The binder covers a mostly uncharged stretch of loops on an actinomycete TlpA family protein disulfide reductase. Exposed aromatic rings lie there beside glycines that leave the backbone open to hydrogen bonding, with strands, short helical segments and an arginine around the edges.

The target sequence is: MLKRSLILLFVLAACAGPAADAGDPSGAVRGDLPQISFEEFEAILTGLEKPAVVNVWASWCIPCRAEAPLLNAAFERYGDQVVFIGVDVQDTQAGAREFLDEFGLPFVHYFDPNRDIANKLGGFGVPNTFFFAPGGELINSHLGILDERTLALNIDELLNLSP

The 72-residue starting binder is: GEFEVEMRLSKGKIYRFKVKEKKKNPKFKIIKKNMKQFEENFKQIQEDPGFIENLEELLKEFEVEIEESEEQ

Computed backbone of the complex, before any changes:
């Protein structure tokens, strides 16, 4: 007589780790971009063990649209070694979400409607990109559309400063 | 340190800035670089609403001379 003890083959299906935020770090379809103070932003940078690329943009910014595919490719290539952060300035939540829905950019974006972050970084105009060493030291910046060569040179410099 | 830049805006306005660092300021090099890059890259940049006002606020810690004119 065969007694089947069917205790549960839980194959660990689980785990595709529901990175609870994995879908879209901005929450672009269902949620607003997070808004933080410059002091909170600075603390994030100071706490990083990796270098960071901070891109200041706006949904109404035509040159930012032209740059977005390059930023996507850079995130895909460097995202394991470099933290990418967006700062969305002088915008609406709806405009920002539509921009991210169109272009991707699957990294965190902060809402900065009054330029509290961007101005304290020393930025003006869009797009404006800032390159930080691990621990938050600003190494370089670029105002205007990045090209692949300029972005790669700046990221390589950051990686050479990393422990 | 000090620098001069000419910034040409899309609507024909020209601003000439003379900027001098009163005390050593860690933001000076980045602000100088961004203003020089604006001069070089102005067609690749979109000006923010209130661009000049924002720039003047950014520069308030420096000695600044501003000359405004218009292209004919």
């Amino acid at each position: 007589m065969l007694k089947r003890s069917l205790i549960l083959l839980f194959v660990l299906a689980a785990c595709a780790g529901p990175a609870a935020d994995a879908g879209d770090p901005s929450g672009a379809v269902r949620g607003d971009l997070p808004q933080i103070s410059f002091e909170e932003f600075e603390a994030i940078l100071t706490g990083l063990e990796k270098p960071a690329v901070v891109n200041v943009w706006a949904s109404w910014c035509i040159p930012c649209r032209a740059e977005a595919p390059l930023l996507n490719a850079a995130f895909e290539r460097y995202g394991d070694q470099v933290v990418f952060i967006g700062v969305d300035v002088q915008d609406t939540q709806a405009g920002a979400r539509e921009f991210l829905d169109e272009f991707g950019l699957p990294f965190v974006h902060y809402f900065d409607p009054n330029r509290d972050i961007a101005n304290k970084l020393g930025g003006f105009g869009v797009p404006n990109t800032f390159f930080f060493a691990p621990g938050g030291e600003l190494i370089n910046s670029h105002l205007g559309i990045l090209d692949e060569r300029t972005l790669a040179l700046n990221i390589d410099e950051l990686l050479n400063l990393s422990p | 340190g000090e620098f001069e830049v000419e910034m040409r805006l899309s609507k024909g306005k020209i601003y000439r800035f003379k900027v001098k660092e009163k005390k050593k300021n860690p933001k000076f090099k980045i602000i100088k670089k961004n203003m020089k890059q604006f001069e070089e890259n102005f067609k690749q940049i979109q000006e923010d609403p209130g661009f000049i006002e924002n720039l003047e606020e950014l520069l308030k810690e420096f000695e600044v001379e501003i000359e405004e004119s218009e292209e004919q």

Every structure here, and every gain or loss of binding, is a computational estimate and not a measurement. The binder presents two helices and the loop between them. Each trial mutates the parent sequence, meaning the best design up to that point. Residues belong to the binder unless assigned to the target.

In the first trial, the predicted affinity conferred by Pro49→Asn and Phe51→Glu falls far below that of the parent sequence. Pro49, in the loop, rests against target Trp60 and Gln90, while Phe51, in the second helix, lies against target Phe124. The variant has no reliable docked position. Two nonpolar rings give way to polar groups, which probably suit these aromatic neighbors poorly.

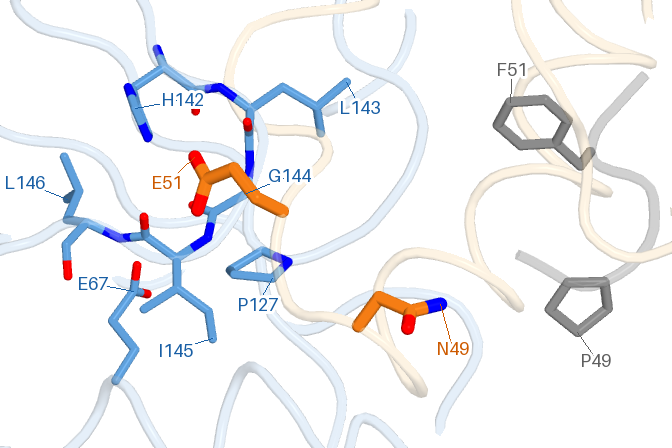
Pro49→Asn and Phe51→Glu overlaid on the parent pose with target Pro127 and His142 to Leu146, showing old side chains in gray, new ones in orange and target residues in blue. Dashes in these pictures mark polar contacts in a single prediction; a bond that most other predictions lack is treated as absent in the text.

Asn34→Lys with Gln46→Phe is evaluated next, and the prediction is strongly unfavorable. From the first helix, Asn34 hydrogen-bonds to target Asn128, Ser141 and the backbone of Gly122. In the loop, Gln46 bonds to the backbone of target Trp60 and Ile62. An amide can both donate and accept hydrogen bonds, whereas lysine only donates and a phenyl ring offers no equivalent. Either substitution could explain why no convincing complex emerges.

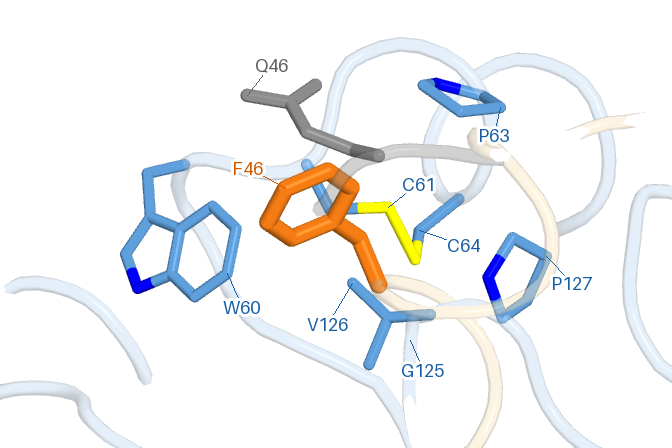
Gln46→Phe overlaid on the parent pose near target Trp60, Cys61, Pro63 and Val126.

Versus the parent sequence, Lys33→Tyr with Pro49→Gly is predicted to bind far worse. Lys33, in the first helix, donates a hydrogen bond to target Asn140, and tyrosine has a different reach. Glycine removes the ring that meets target Trp60 and may loosen the loop. The variant's placement is too uncertain to assign new contacts.

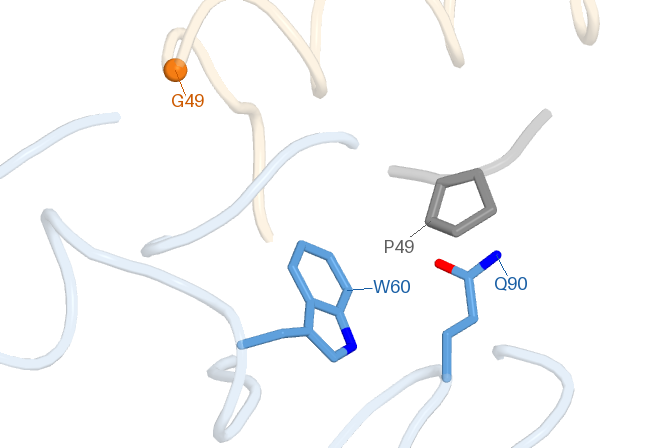
Pro49→Gly overlaid on the parent pose beside target Trp60 and Gln90.

The variant carrying Lys27→Phe and Asn34→Ala is predicted to have sharply lower affinity. Lys27, early in the first helix, hydrogen-bonds to the backbone of target Lys120. Neither new side chain can replace the hydrogen bonds of its predecessor, so the helix plausibly loses two polar anchors, and the model finds no dependable fit.

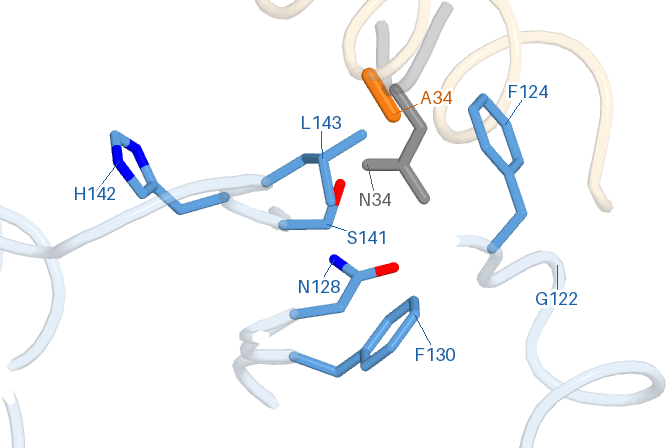
Asn34→Ala overlaid on the parent pose among target Gly122, Phe124, Asn128 and Ser141.

With Ile31→Leu and Asn54→Glu applied, binding is expected to be reduced. Position 31, in the first helix, only grazes the target with either side chain. In the second helix, Glu54 turns a marginal contact into a salt bridge with target Arg115. Elsewhere, however, Asp48 stops packing against that arginine, Asn34 loses its bond to target Ser141, and Ile45 leaves target Gly125. The new ion pair apparently fails to repay these losses.

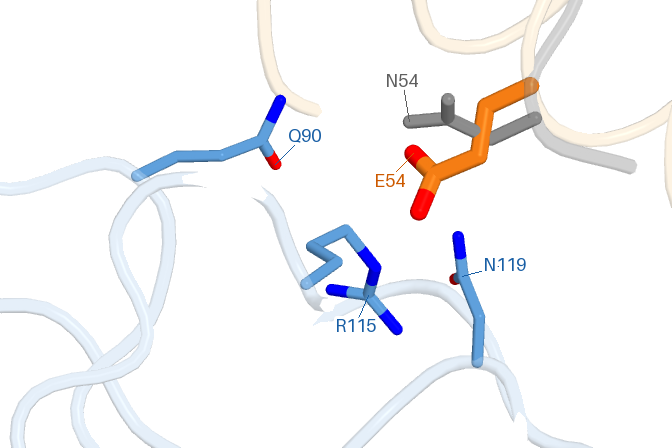
Asn54→Glu with target Gln90, Arg115 and Asn119.

Pro49→Ser with Phe51→Gly is a large predicted loss for binding, and no trustworthy pose results. Both rings again disappear, this time without an added charge. Lost packing against target Trp60 and Phe124 is a likely cause, although glycine may also weaken the second helix.

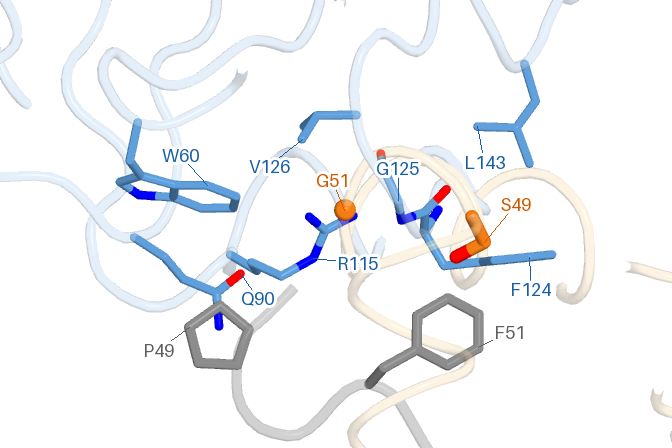
Pro49→Ser and Phe51→Gly overlaid on the parent pose near target Trp60, Gln90 and Phe124.

The predicted affinity conferred by Ile45→Val and Leu58→Val far exceeds that of the parent sequence. In the loop, Val45 keeps isoleucine's contacts with target Gly125 and Leu143. In the second helix, Val58 stays against target Gly122 but exchanges Phe124 for Asn119. Gln44 gains a backbone-to-backbone hydrogen bond with target Ile145, and Asn54 settles against target Arg115, while Lys33 and Asn34 give up some hydrogen bonds. Smaller nonpolar side chains may let the binder seat more snugly, though neither mutation can be credited alone. This variant becomes the parent sequence.

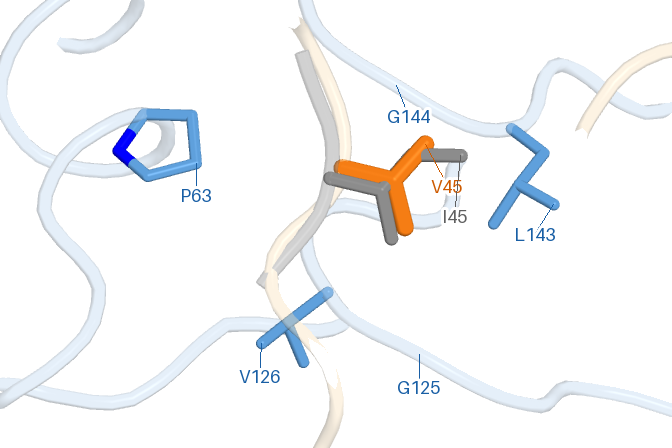
Ile45→Val with target Pro63, Gly125, Val126 and Leu143.

For Gln44→Asn with Asn54→Pro, the computed verdict is strongly unfavorable, with no credible binding arrangement. Gln44 ends the first helix and leans on target Ile145, which the shorter asparagine may reach less well. Asn54 now hydrogen-bonds to target Asn119. Proline cannot supply that bond and tends to distort helices.

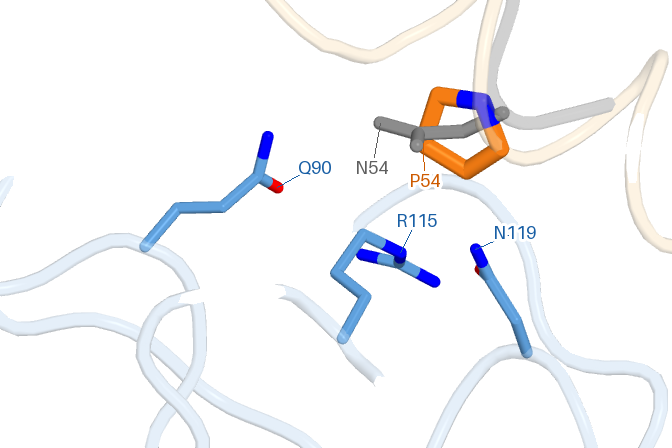
Asn54→Pro overlaid on the parent pose near target Gln90, Arg115 and Asn119.

Compared with the parent sequence, Lys27→Glu with Glu47→Asp binds far worse in the prediction, which leaves its position unresolved. Glu47, in the loop, only brushes target Trp60. The charge reversal is the likelier culprit, since glutamate, like phenylalanine earlier, cannot donate lysine's hydrogen bond to the backbone of target Lys120.

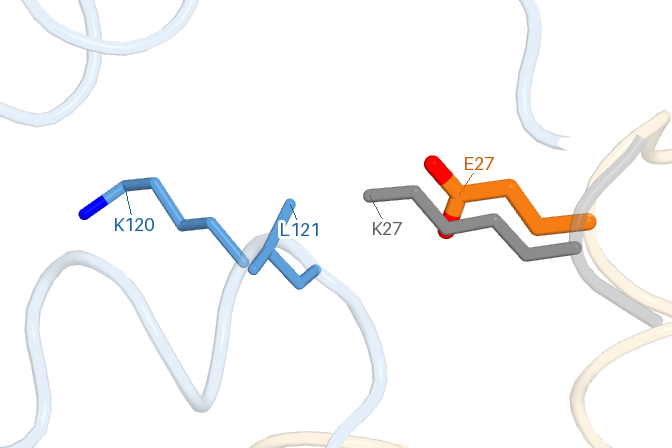
Lys27→Glu overlaid on the parent pose beside target Lys120 and Leu121.

The Ile30→Leu and Glu56→Lys variant is predicted to be affinity-enhancing. In the first helix, Leu30 retains contact with target Leu138 and Asn140 and extends to Ser141, while Lys33 recovers its bond to target Asn140. Leucine branches farther from the backbone and may fit this strand better. Position 56, in the second helix, makes no lasting contact before or after, so any contribution from it is probably indirect. Both mutations are carried forward.

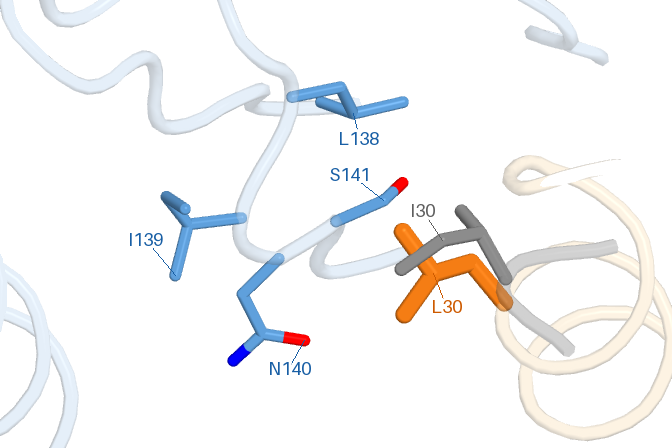
Ile30→Leu with target Leu138, Ile139, Asn140 and Ser141.

With Met35→Leu and Gln46→Gly in place, modelled binding is reduced. Leu35, in the first helix, meets target Phe124 as methionine does. Gly46, however, loses glutamine's packing against target Trp60 and Pro63 and its bonds to the backbone of target Ile62 and Val126. Neighboring Gln44 and Val45 also shed contacts. Gains along the second helix, at Asn54 and Glu57, seem insufficient to offset the loosened loop.

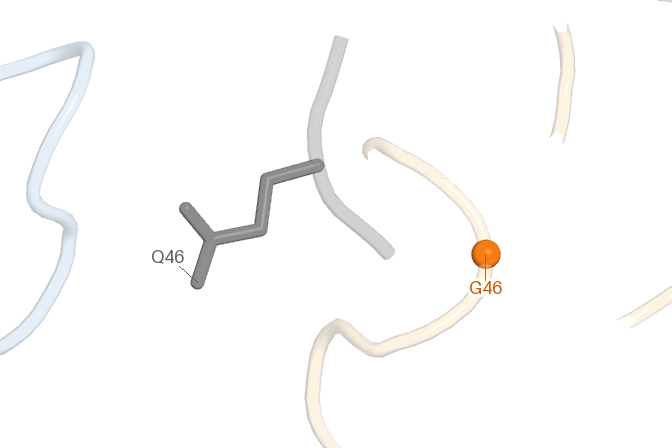
Gln46→Gly with the earlier binder overlaid on the new pose and no target residue close enough to draw.

Leu30→Ala with Asp48→Thr is a heavy computed loss for binding, leaving no well-defined complex. Alanine is probably too short to cover the strand around target Leu138. Asp48, in the loop, forms a salt bridge with target Arg115 and a hydrogen bond to the backbone of target Gly125. Neutral threonine cannot preserve the ion pair.

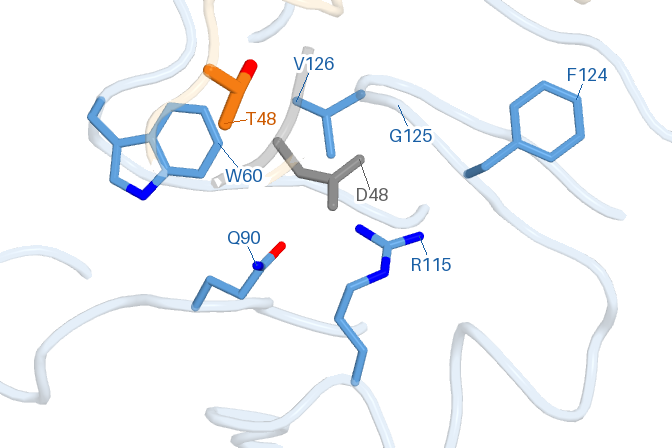
Asp48→Thr overlaid on the parent pose near target Arg115, Phe124 and Gly125.

The affinity expected from Gln46→Ala and Asn54→Leu trails far behind that of the parent sequence, and the docking is uncertain. Both mutations remove an amide, presumably forfeiting hydrogen bonds to target Ile62 and Asn119. The earlier Gly46 variant keeps a pose without glutamine, so that loss alone may not explain the size of this drop.

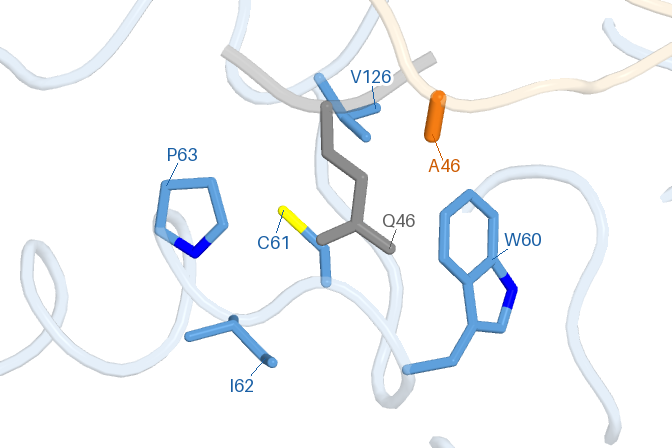
Gln46→Ala overlaid on the parent pose near target Trp60, Ile62, Pro63 and Val126.

Gln44→Ile with Asn54→Ser is judged strongly unfavorable by the prediction, again without a reliable pose. Isoleucine's branching may disturb the helix end where the backbone pairs with target Ile145. Serine remains polar but may be too short to reach target Arg115 and Asn119 as asparagine does.

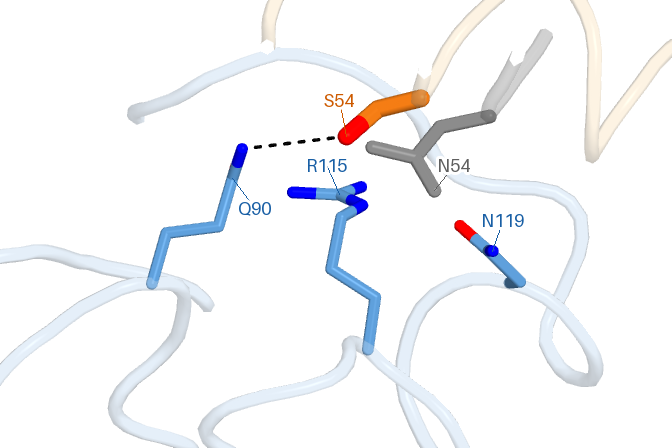
Asn54→Ser with target Gln90, Arg115 and Asn119.

Against the parent sequence, Asn41→Ile with Lys43→Glu is predicted to bind better. Both positions lie in the first helix, and neither holds a steady contact in the parent. Ile41 now packs against target Leu143, while Glu43 stays unengaged. Gln44 gains contact with target Gly144, and Asp48 loses its packing on target Gln90. Covering an exposed leucine with a nonpolar side chain is the most plausible benefit, though it is not tested separately. The pair enters the parent sequence.

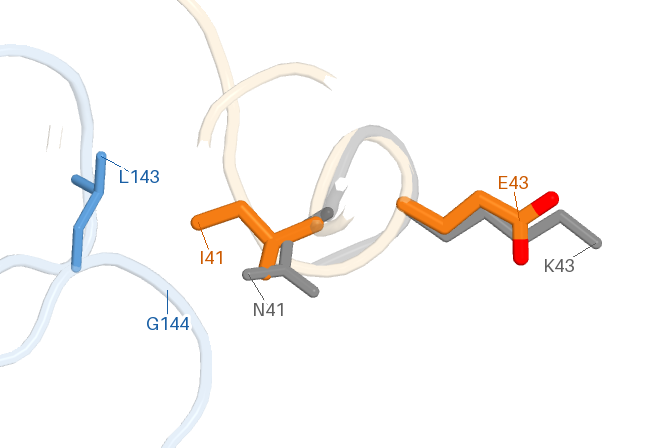
Asn41→Ile and Lys43→Glu with target Leu143 and Gly144.

The variant with Asn34→Thr and Gln46→Arg is computed to be strongly affinity-lowering. Thr34 preserves packing against target Phe124 and Leu143 but loses the hydrogen bond to Ser141. Arg46 holds none of glutamine's contacts, and Leu30, Ile31 and Val45 each lose one as well. Arginine offers plenty of donors, so the site beside target Trp60 appears to need glutamine's particular geometry.

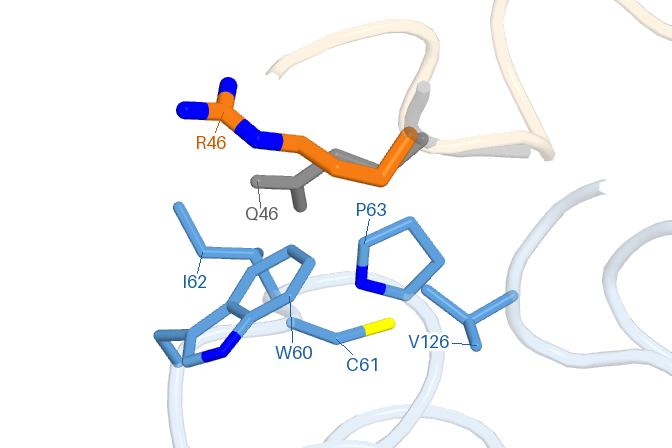
Gln46→Arg with target Trp60, Cys61, Ile62, Pro63 and Val126.

With Gln46→Met and Leu55→Phe applied, binding is expected to be greatly reduced, and no secure placement emerges. Methionine approximates glutamine's size but lacks the amide that bonds to target Ile62. Leu55, in the second helix, already touches target Phe124, where a larger ring may cause crowding.

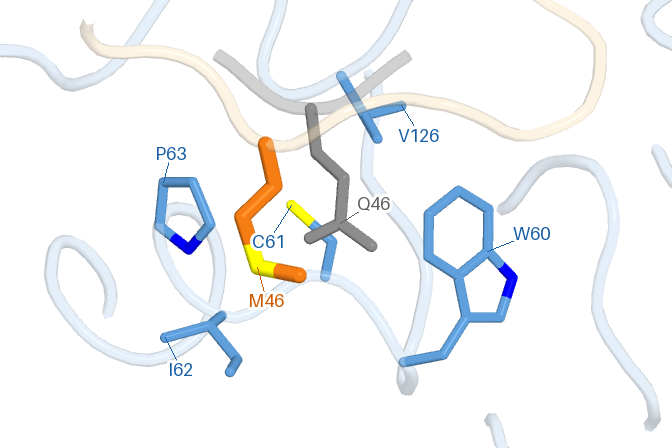
Gln46→Met with target Trp60, Cys61, Ile62, Pro63 and Val126.

Asp48→Glu with Asn54→Glu is a major predicted loss for binding, with no convincing pose. Position 48 keeps its charge, but the extra methylene may spoil its simultaneous reach to target Arg115 and Gly125. Glu54 could also compete for that arginine, consistent with the earlier trial in which it gains a salt bridge while Asp48 loses packing.

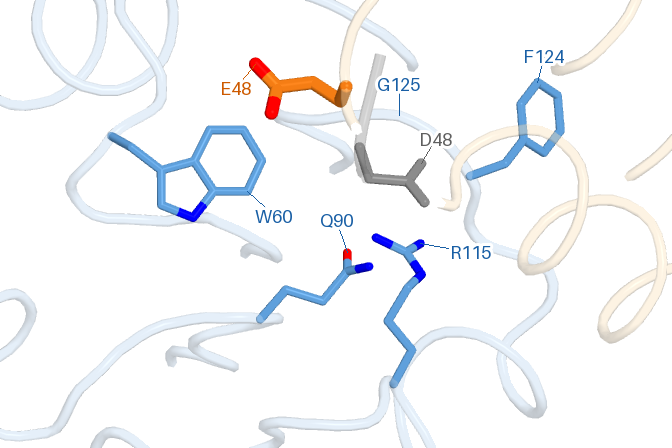
Asp48→Glu overlaid on the parent pose near target Gln90, Arg115 and Gly125.

The modelled affinity conferred by Lys33→Tyr and Asp48→Gln lies far below that of the parent sequence, and the complex is poorly defined. Lys33 by now bonds to both target Asn140 and the backbone of Ser141, which tyrosine is unlikely to reproduce. Glutamine at 48 is longer than aspartate and lacks the charge that pairs with target Arg115.

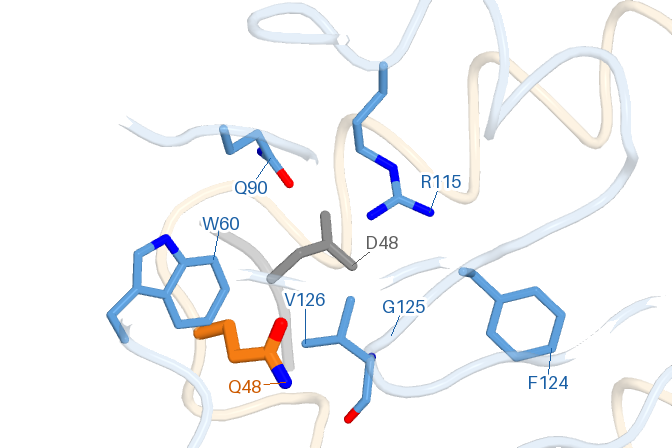
Asp48→Gln overlaid on the parent pose near target Arg115, Gly125 and Val126.

The best design overall carries Ile30→Leu, Asn41→Ile, Lys43→Glu, Ile45→Val, Glu56→Lys and Leu58→Val. It is predicted to bind far better than the starting binder, through a confidently modelled interface.

Its sequence is: GEFEVEMRLSKGKIYRFKVKEKKKNPKFKLIKKNMKQFEEIFEQVQEDPGFIENLKEVLKEFEVEIEESEEQ

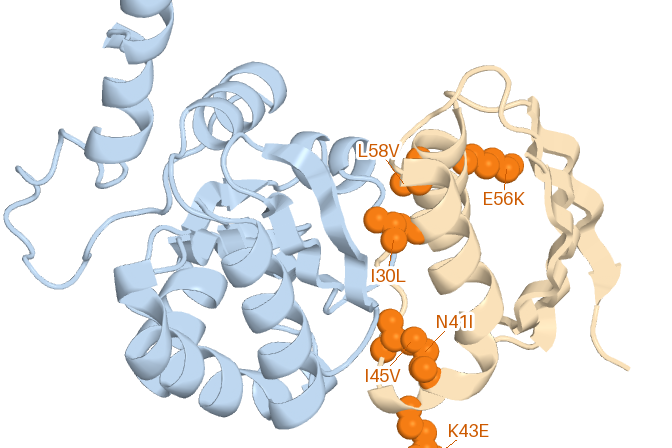
The final complex, with the target in pale blue, the binder in pale orange and side chains that differ from the start as orange spheres.

On this target, the predictions favor a closely fitted loop flanked by nonpolar packing. The loop does best with Gln46 bonding to the target backbone at Ile62 and Val126, Asp48 pairing with target Arg115, and Pro49 against target Trp60. Met35, Phe51 and Leu55 cover target Phe124, while Phe38, Ile41 and Val45 cover target Leu143. Leucine at 30 and valine at 58 suit the margins. The favored polar anchors are lysines at 27 and 33 and amides at 34, 44 and 54.

Because the mutations come in pairs, these individual preferences remain inferences. The predictions argue against removing the rings at 49 and 51, adding a second acid beside target Arg115, or changing the length or chemistry of the polar anchors. They favor modest reshaping of aliphatic side chains and added nonpolar cover for target Leu143, with the loop's hydrogen bonds and salt bridge left intact.